# Antibody Variants Against Archaeal Alba

The target is the archaeal DNA/RNA-binding protein Alba: MEEENQPEKNQGNKEKNSEKDNVIFVGIKPFMNYVTGVVMQFQNKGQKEVIVSARGKFTSKAIDVVEVARRTFLKEENIKISNIDISSEQFENKEGKRIFVSTIEITLVKE

The starting antibody Fv, with each chain numbered sequentially: VH: QVQLVQSGAEVKKPGSSVKVSCKASGGTSDDYEFHWVRQAPGQGLEWIGRIDVPDGEINYNQKFKGRATITADKSTSTAYMELSSLRSEDTAVYYCARFDYMSEGVSIYWGQGTLVTVSS VL: QIQLTQSPSSLSASVGDRVTITCSASSSIVPLYWYQQKPGKAPKAWIYYATKLQSGVPSRFSGSGSGTDYTLTISSLQPEDFATYYCQQGQGPPYTFGGGTKVEIK

Here is the predicted structure of the unmutated complex.
């Protein structure tokens, strides 16, 4: 957490803060890009905490990213999963209807 | 298990083009890529480019950008690489390789190779 | 572009010898792969993620390293291990290969 927040702007840019610091948002990009991102947050950027986040069809991919990074590339770094937050986000679709999309946030902590 | 079968050997004139196919059978991963690699006689492996099939992202070795075109057809499980403006130094065995990512690792499969000979 | 330097470029060793092949990257990489290639054949996946053996690879093979420096080790060389070994980085495009290490059995 020491490097990841940018509080210069009050709460108005929470998404920008999260994206700049210690959050990896898993989506459609190549699988290894996300794994590499997590590993480098701990090894190159010295983060003590990394959050891996995903929505909808990418939630299982996020789990796989976390486990490959943790068990293969960071096994000597003593990385723990400190929290898993499963929730929903509400979106308005093209037809103006409200829909819900499942979300996951996985918090990885270096002891 | 995934098997990759490539199209047959080709003999080409300088200045022409070649299109090599790579058909995959099997494979259960939702996260997979095709890579194209060549090997000139007596030489090492040279990466040409790849396509990430779910994303559609394509990357080329800059040496081949402008001459190489990589595509994939998900419905037929087939990847293609086309190399244009052929020169004699393009004579090589062309390989496809498929990376299937899974929760605990990656499975990497290679095609048998396609010899492309460029001669005048 | 990340360059991979393999060392040695070739070696000759006796059956039973311990053989060590290195792959050095010009900058830190995640992941690294090793391939075995015999003359006239396609490469075979050998070691993935630097340390994990592909199915069917004999336990005399091992991989180690992280960051920029990686090693493939054969603990007791066998006649069937005659081949050229290549490393490849998976950090980012271009996904470059090392120059190869040819292992010859005396």

All structures here are computed, and every verdict on binding is a prediction from a modeled interface, not a measurement.

## Design 1: light P31N+Q91L

Light Pro31, in CDR-L1, rests against Alba's Met32 and Phe73, while light Gln91, in CDR-L3, grazes its Thr36 and Met40. The double mutant scores below the starting design. It cannot be placed reliably on the target, so contacts cannot show which mutation is responsible.

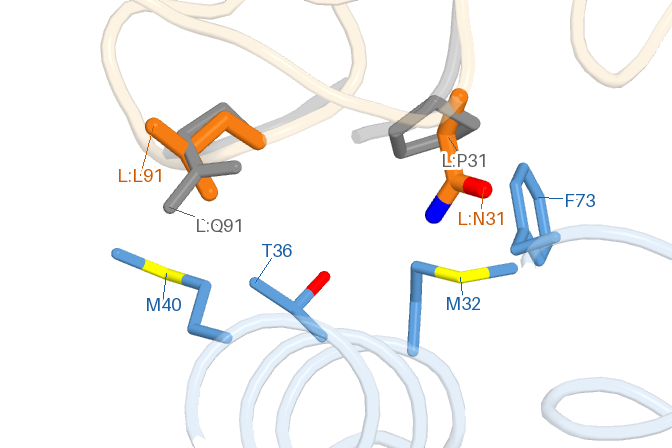
Light P31N+Q91L is overlaid on the earlier pose, with old side chains gray, new ones orange, and target Met32, Thr36, Met40 and Phe73 blue. In every panel, a dashed line is a polar contact in that particular model; the text goes by what most predictions agree on, which may be fewer bonds.

## Design 2: light Y33W+K52T

Light Tyr33 in CDR-L1 makes no lasting contact with Alba, and light Lys52 in CDR-L2 touches target Thr72. This pair also scores below the start, which remains the current lead. Its binding geometry is too uncertain to suggest a cause.

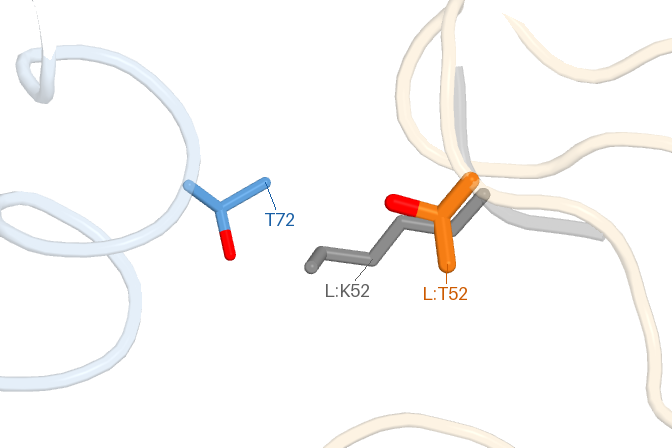
Light K52T is overlaid on the earlier pose beside target Thr72.

## Design 3: light V30H+Y49W

Light Val30 contacts Alba's Val39 and Phe73, and its backbone hydrogen-bonds to target Thr36. Light Tyr49 lies against target Met32, Val68, Thr72 and Phe73. With both enlarged, the design scores below the current lead. No dependable pose emerges, though bigger rings may be hard to accommodate on this largely hydrophobic helical surface.

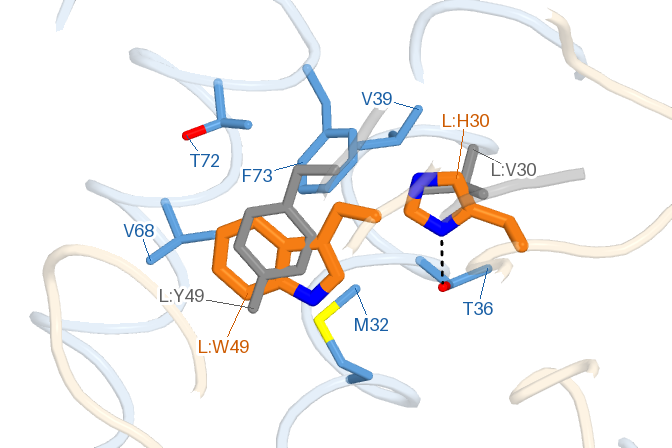
Light V30H+Y49W is shown with target Met32, Thr36, Val39, Val68, Thr72 and Phe73.

## Design 4: light V30I

Light Val30, next to Alba's Val39 and Phe73, grows by one methylene group. The design scores above the start and becomes the current lead. Light Ile30 keeps both hydrophobic contacts, although the backbone hydrogen bond to target Thr36 disappears. A slightly larger aliphatic side chain probably fills the space better and buries more nonpolar surface.

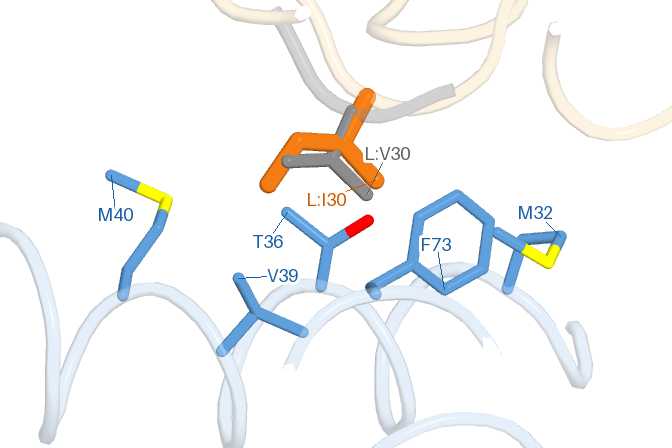
Light V30I is shown near target Thr36, Val39 and Phe73.

## Design 5: heavy S103N + light P31L

Heavy Ser103, in CDR-H3, sits against Alba's Asp64, and light Pro31 meets its Met32 and Phe73. The combination scores far below the current lead. Without a trustworthy model of the complex, the two effects cannot be separated.

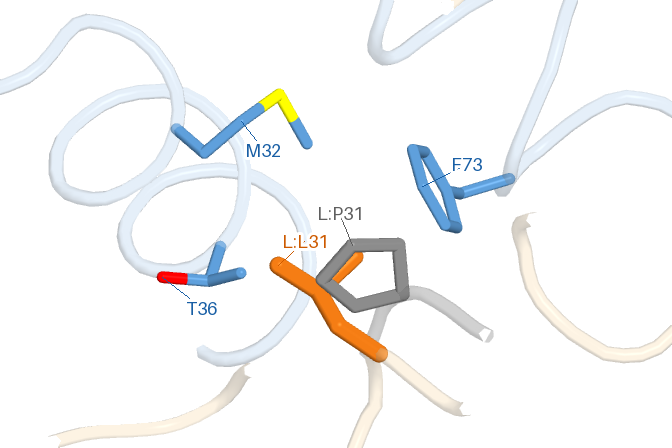
Light P31L is shown with target Met32, Thr36 and Phe73.

## Design 6: heavy D55Y+S103A

Heavy Asp55, in CDR-H2, touches Ile28 and Lys29 in a target loop, while heavy Ser103 contacts target Asp64. Replacing both gives a design that scores far below the current lead. Its placement is unresolved. Removing a negative charge near a lysine could be costly, as could removing a hydroxyl near an aspartate.

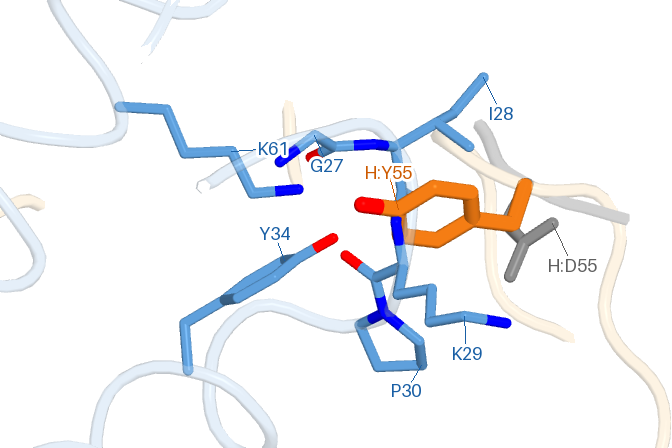
Heavy D55Y is overlaid on the earlier pose near target Ile28, Lys29 and Pro30.

## Design 7: heavy S103V

Here only heavy Ser103, the neighbor of Alba's Asp64, changes. The valine variant scores far below the current lead and has no reliable pose. A plausible reading is that a branched, nonpolar side chain is a poor partner for a carboxylate, which prefers water or hydrogen-bond donors.

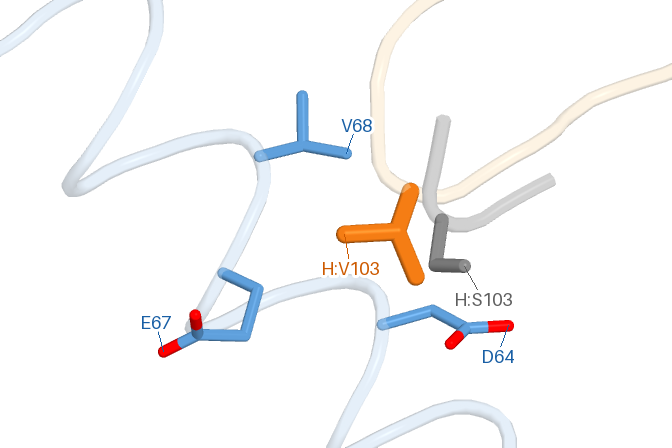
Heavy S103V is shown with target Asp64, Glu67 and Val68.

## Design 8: heavy D52Y+S103N

Heavy Asp52 in CDR-H2 touches target Pro30, and heavy Ser103 touches target Asp64. This design scores above the current lead, so both mutations carry forward.

Heavy Tyr52 lies against Alba's Lys29 and Pro30 and hydrogen-bonds to the backbone of its Ile28 and Lys29. Heavy Asn103 only brushes target Asp64. Nearby, heavy Asp55 trades packing against target Lys29 for a salt bridge with it. There are apparent costs too: heavy Asp31 and Tyr101 lose packing with target Lys61 and Met32, respectively, and heavy Glu104 now lies near the like charges of target Asp64 and Glu67. The aromatic ring's fuller engagement of the loop is a likely source of the gain, but this pair does not isolate it.

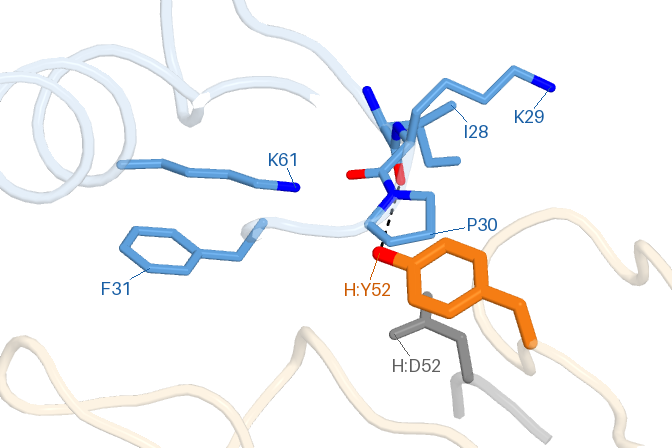
Heavy D52Y is shown with target Ile28, Lys29 and Pro30.

## Design 9: heavy Y52A+Y101L

Heavy Tyr52 engages Alba's loop from Ile28 to Pro30, and heavy Tyr101 in CDR-H3 leans on target Phe31. Without these two rings, the design scores far below the current lead. No convincing complex is predicted. Lost aromatic surface and hydrogen bonding are reasonable suspects, though either mutation could dominate.

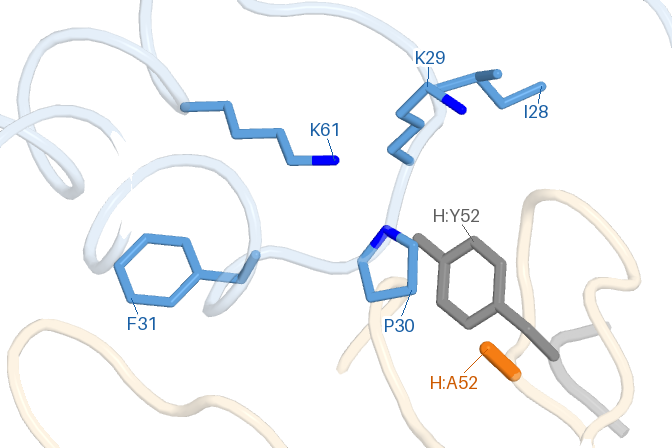
Heavy Y52A is shown with target Ile28, Lys29, Pro30 and Phe31.

## Design 10: heavy Y52W+E104M

Heavy Tyr52 hydrogen-bonds to the target loop's backbone. Heavy Glu104 touches Alba's Val68 and forms a salt bridge with its Arg71, while lying close to its acidic Asp64 and Glu67. The new pair scores above the current lead and takes its place.

Heavy Trp52 still covers target Lys29 and Pro30 and keeps the hydrogen bond to the Ile28 backbone, though not the one to Lys29. Heavy Met104 gives up the salt bridge and settles against target Glu67 and Val68, and heavy Asp31 regains its packing with target Lys61. The indole may offer the loop a broader face, while neutral, flexible methionine probably relieves charge repulsion. Their separate shares are unknown.

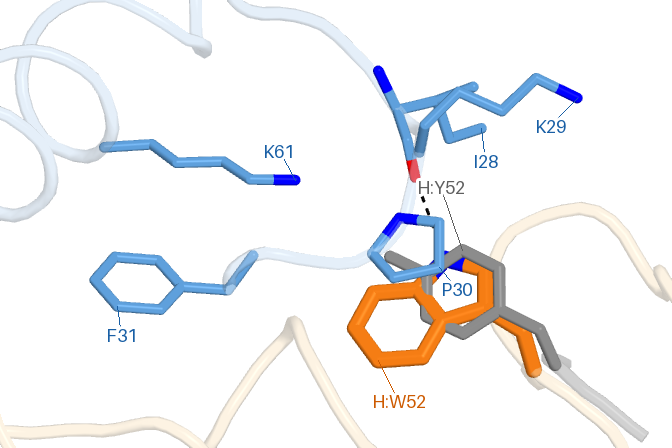
Heavy Y52W is shown with target Ile28, Lys29, Pro30 and Lys61.

## Design 11: heavy W52Y+M104V

Heavy Trp52 covers Alba's Lys29 and Pro30, and heavy Met104 reaches its Glu67 and Val68. Shrinking both yields a design that scores far below the current lead. Heavy Tyr52 recovers the hydrogen bond to the target Lys29 backbone, but heavy Val104 reaches only target Val68, and heavy Asp31 loses its packing with target Lys61. Surface coverage and reach seem to outweigh the added hydrogen bond.

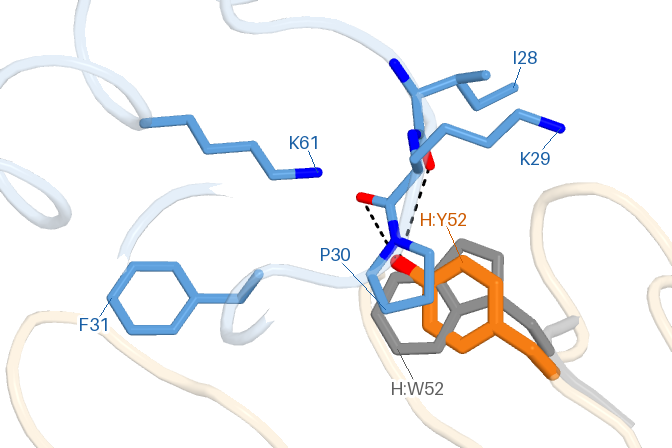
Heavy W52Y is shown with target Ile28, Lys29, Pro30 and Lys61.

## Design 12: light P31L

Light Pro31, which contacts Alba's Met32 and Phe73, is now mutated alone. Leucine scores below the current lead. It keeps both contacts, and light Ile30 gains one with target Thr36, but heavy Asp31 no longer nestles against target Lys61. Proline restricts its own backbone, so it may hold CDR-L1 in a useful shape that hydrophobicity alone cannot supply.

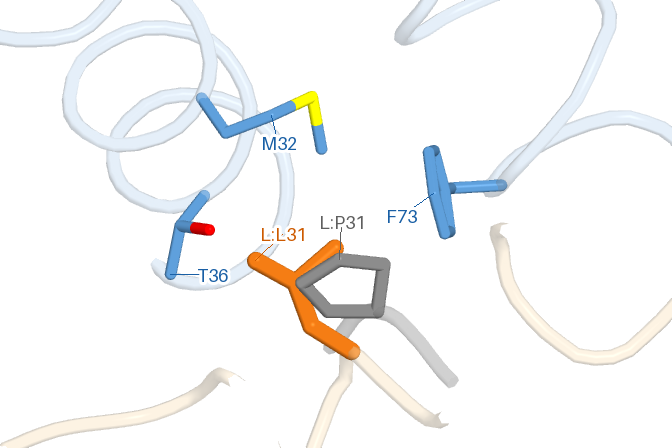
Light P31L is shown beside target Met32, Thr36 and Phe73.

## Design 13: heavy W52F + light P31L

Heavy Trp52 hydrogen-bonds to the backbone of Alba's Ile28, and light Pro31 sits on its Met32 and Phe73. The result scores below the current lead. Heavy Phe52 still covers target Lys29 and Pro30, but its ring has no hydrogen-bond donor. Light Leu31 and Ile30 both add contact with target Thr36, while packing between heavy Asp31 and target Lys61 is lost. Since light P31L is unfavorable alone, the effect of phenylalanine remains unclear.

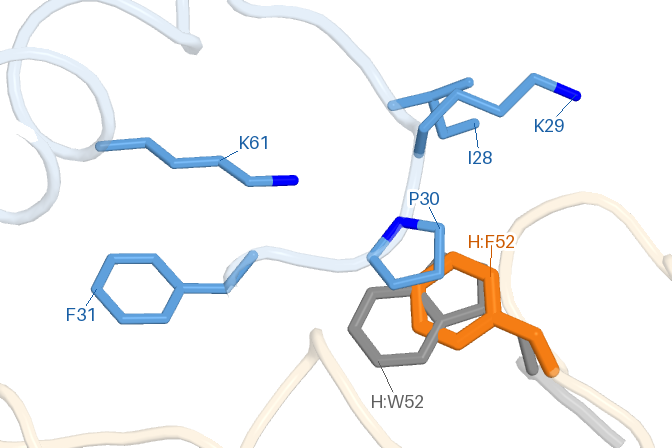
Heavy W52F is shown with target Ile28, Lys29 and Pro30.

## Design 14: light I30Y

Light Ile30 fits against Alba's Val39 and Phe73. With tyrosine there, the design scores below the current lead. Light Tyr30 retains both partners and adds hydrogen bonds to target Gln43 and Asn44, so the contacts do not explain the drop. The ring may fit less snugly, and new hydrogen bonds often merely replace those made with water.

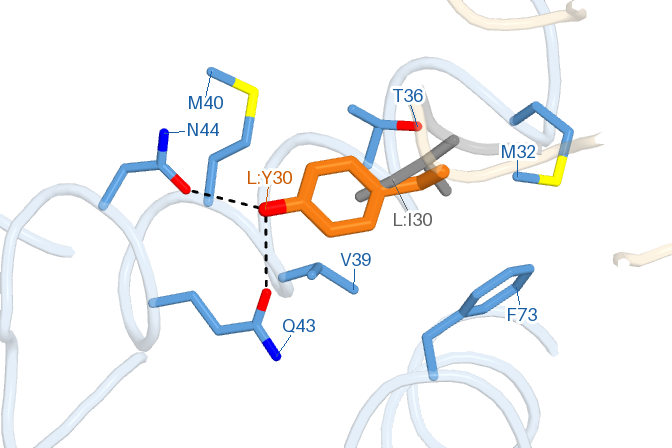
Light I30Y is shown with target Val39, Gln43, Asn44 and Phe73.

## Design 15: light Y49F

Light Tyr49, lying against Alba's Met32, Thr72 and Phe73, loses its hydroxyl. The design scores about level with the current lead, which is retained. Light Phe49 makes the same contacts, suggesting that the ring does the work here.

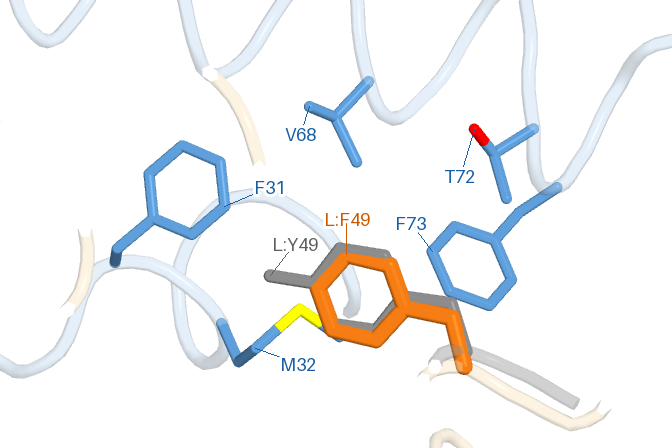
Light Y49F is shown with target Met32, Thr72 and Phe73.

## Design 16: light K52P

In the current lead, light Lys52 only skims Alba's Thr72. Proline scores about the same and is not carried forward. It makes no persistent target contact, consistent with a peripheral position that contributes little.

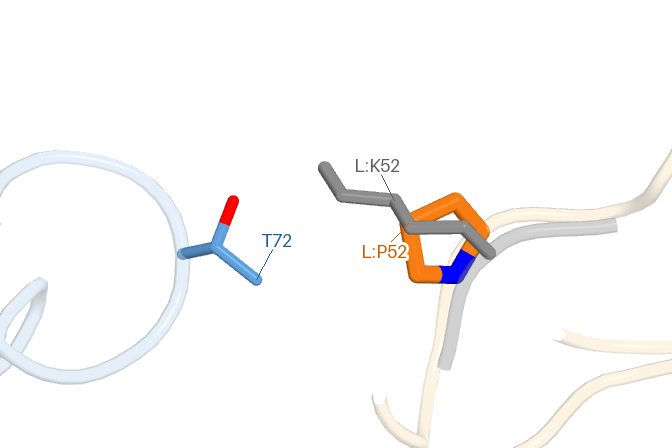
Light K52P is shown near target Thr72.

## Design 17: heavy W52L

Heavy Trp52 spans Alba's Lys29 and Pro30 and hydrogen-bonds to its Ile28 backbone. This single mutant scores far below the current lead. Heavy Leu52 still touches target Lys29 and Pro30 but loses the hydrogen bond. Heavy Asp31 and light Tyr49 also lose packing with target Lys61 and Thr72, respectively, and a new salt bridge from heavy Glu57 to target Lys29 does not compensate. The loop apparently favors a broad ring with a donor over a simple hydrophobic group.

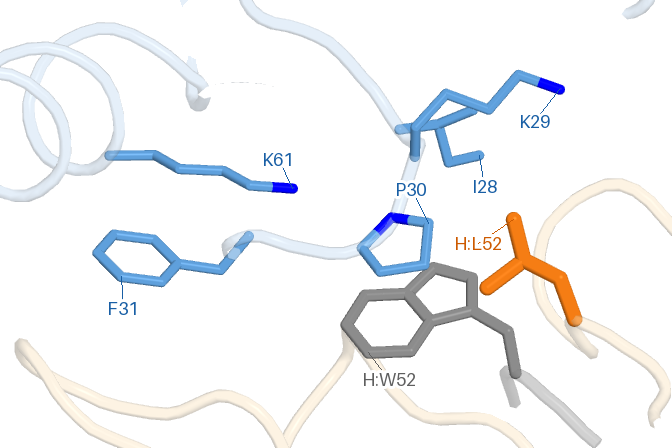
Heavy W52L is shown with target Ile28, Lys29, Pro30 and Lys61.

## The resulting antibody

Design 10 is the best overall and scores far above the start. It carries heavy D52W+S103N+E104M and light V30I, and its interface is predicted with confidence.

Its sequence is: VH: QVQLVQSGAEVKKPGSSVKVSCKASGGTSDDYEFHWVRQAPGQGLEWIGRIWVPDGEINYNQKFKGRATITADKSTSTAYMELSSLRSEDTAVYYCARFDYMNMGVSIYWGQGTLVTVSS VL: QIQLTQSPSSLSASVGDRVTITCSASSSIIPLYWYQQKPGKAPKAWIYYATKLQSGVPSRFSGSGSGTDYTLTISSLQPEDFATYYCQQGQGPPYTFGGGTKVEIK

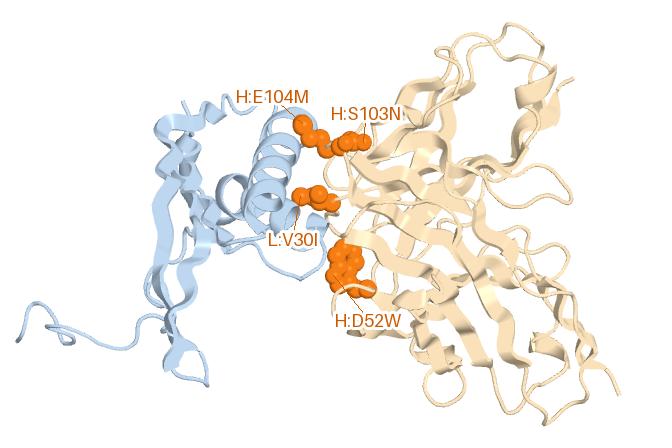
The whole complex shows Alba in pale blue and the antibody in pale orange, with side chains that differ from the start as orange spheres.

## What Alba wants from a binder

At Alba's loop from Ile28 to Pro30, the predictions favor a large aromatic at heavy position 52 that can donate a hydrogen bond to the backbone, with tryptophan in the best design. Around it, heavy Asp55 and Asp31 pair with target Lys29 and Lys61, and heavy Tyr101 rests on target Phe31.

Along the target helix bearing Asp64, Glu67 and Val68, they favor a small polar residue at heavy 103 and a long, neutral one such as methionine at heavy 104, although the evidence for the latter comes only from paired mutations.

On the hydrophobic patch formed by target Met32, Val39 and Phe73, they favor isoleucine at light 30, proline at light 31, and tyrosine or phenylalanine at light 49.

The predictions argue against leucine at heavy 52 or light 31, valine at heavy 103, and a bulky ring at light 30. Across these designs, an extra hydrogen bond or salt bridge does not guarantee better predicted binding, and the shape of the side chain appears to matter at least as much.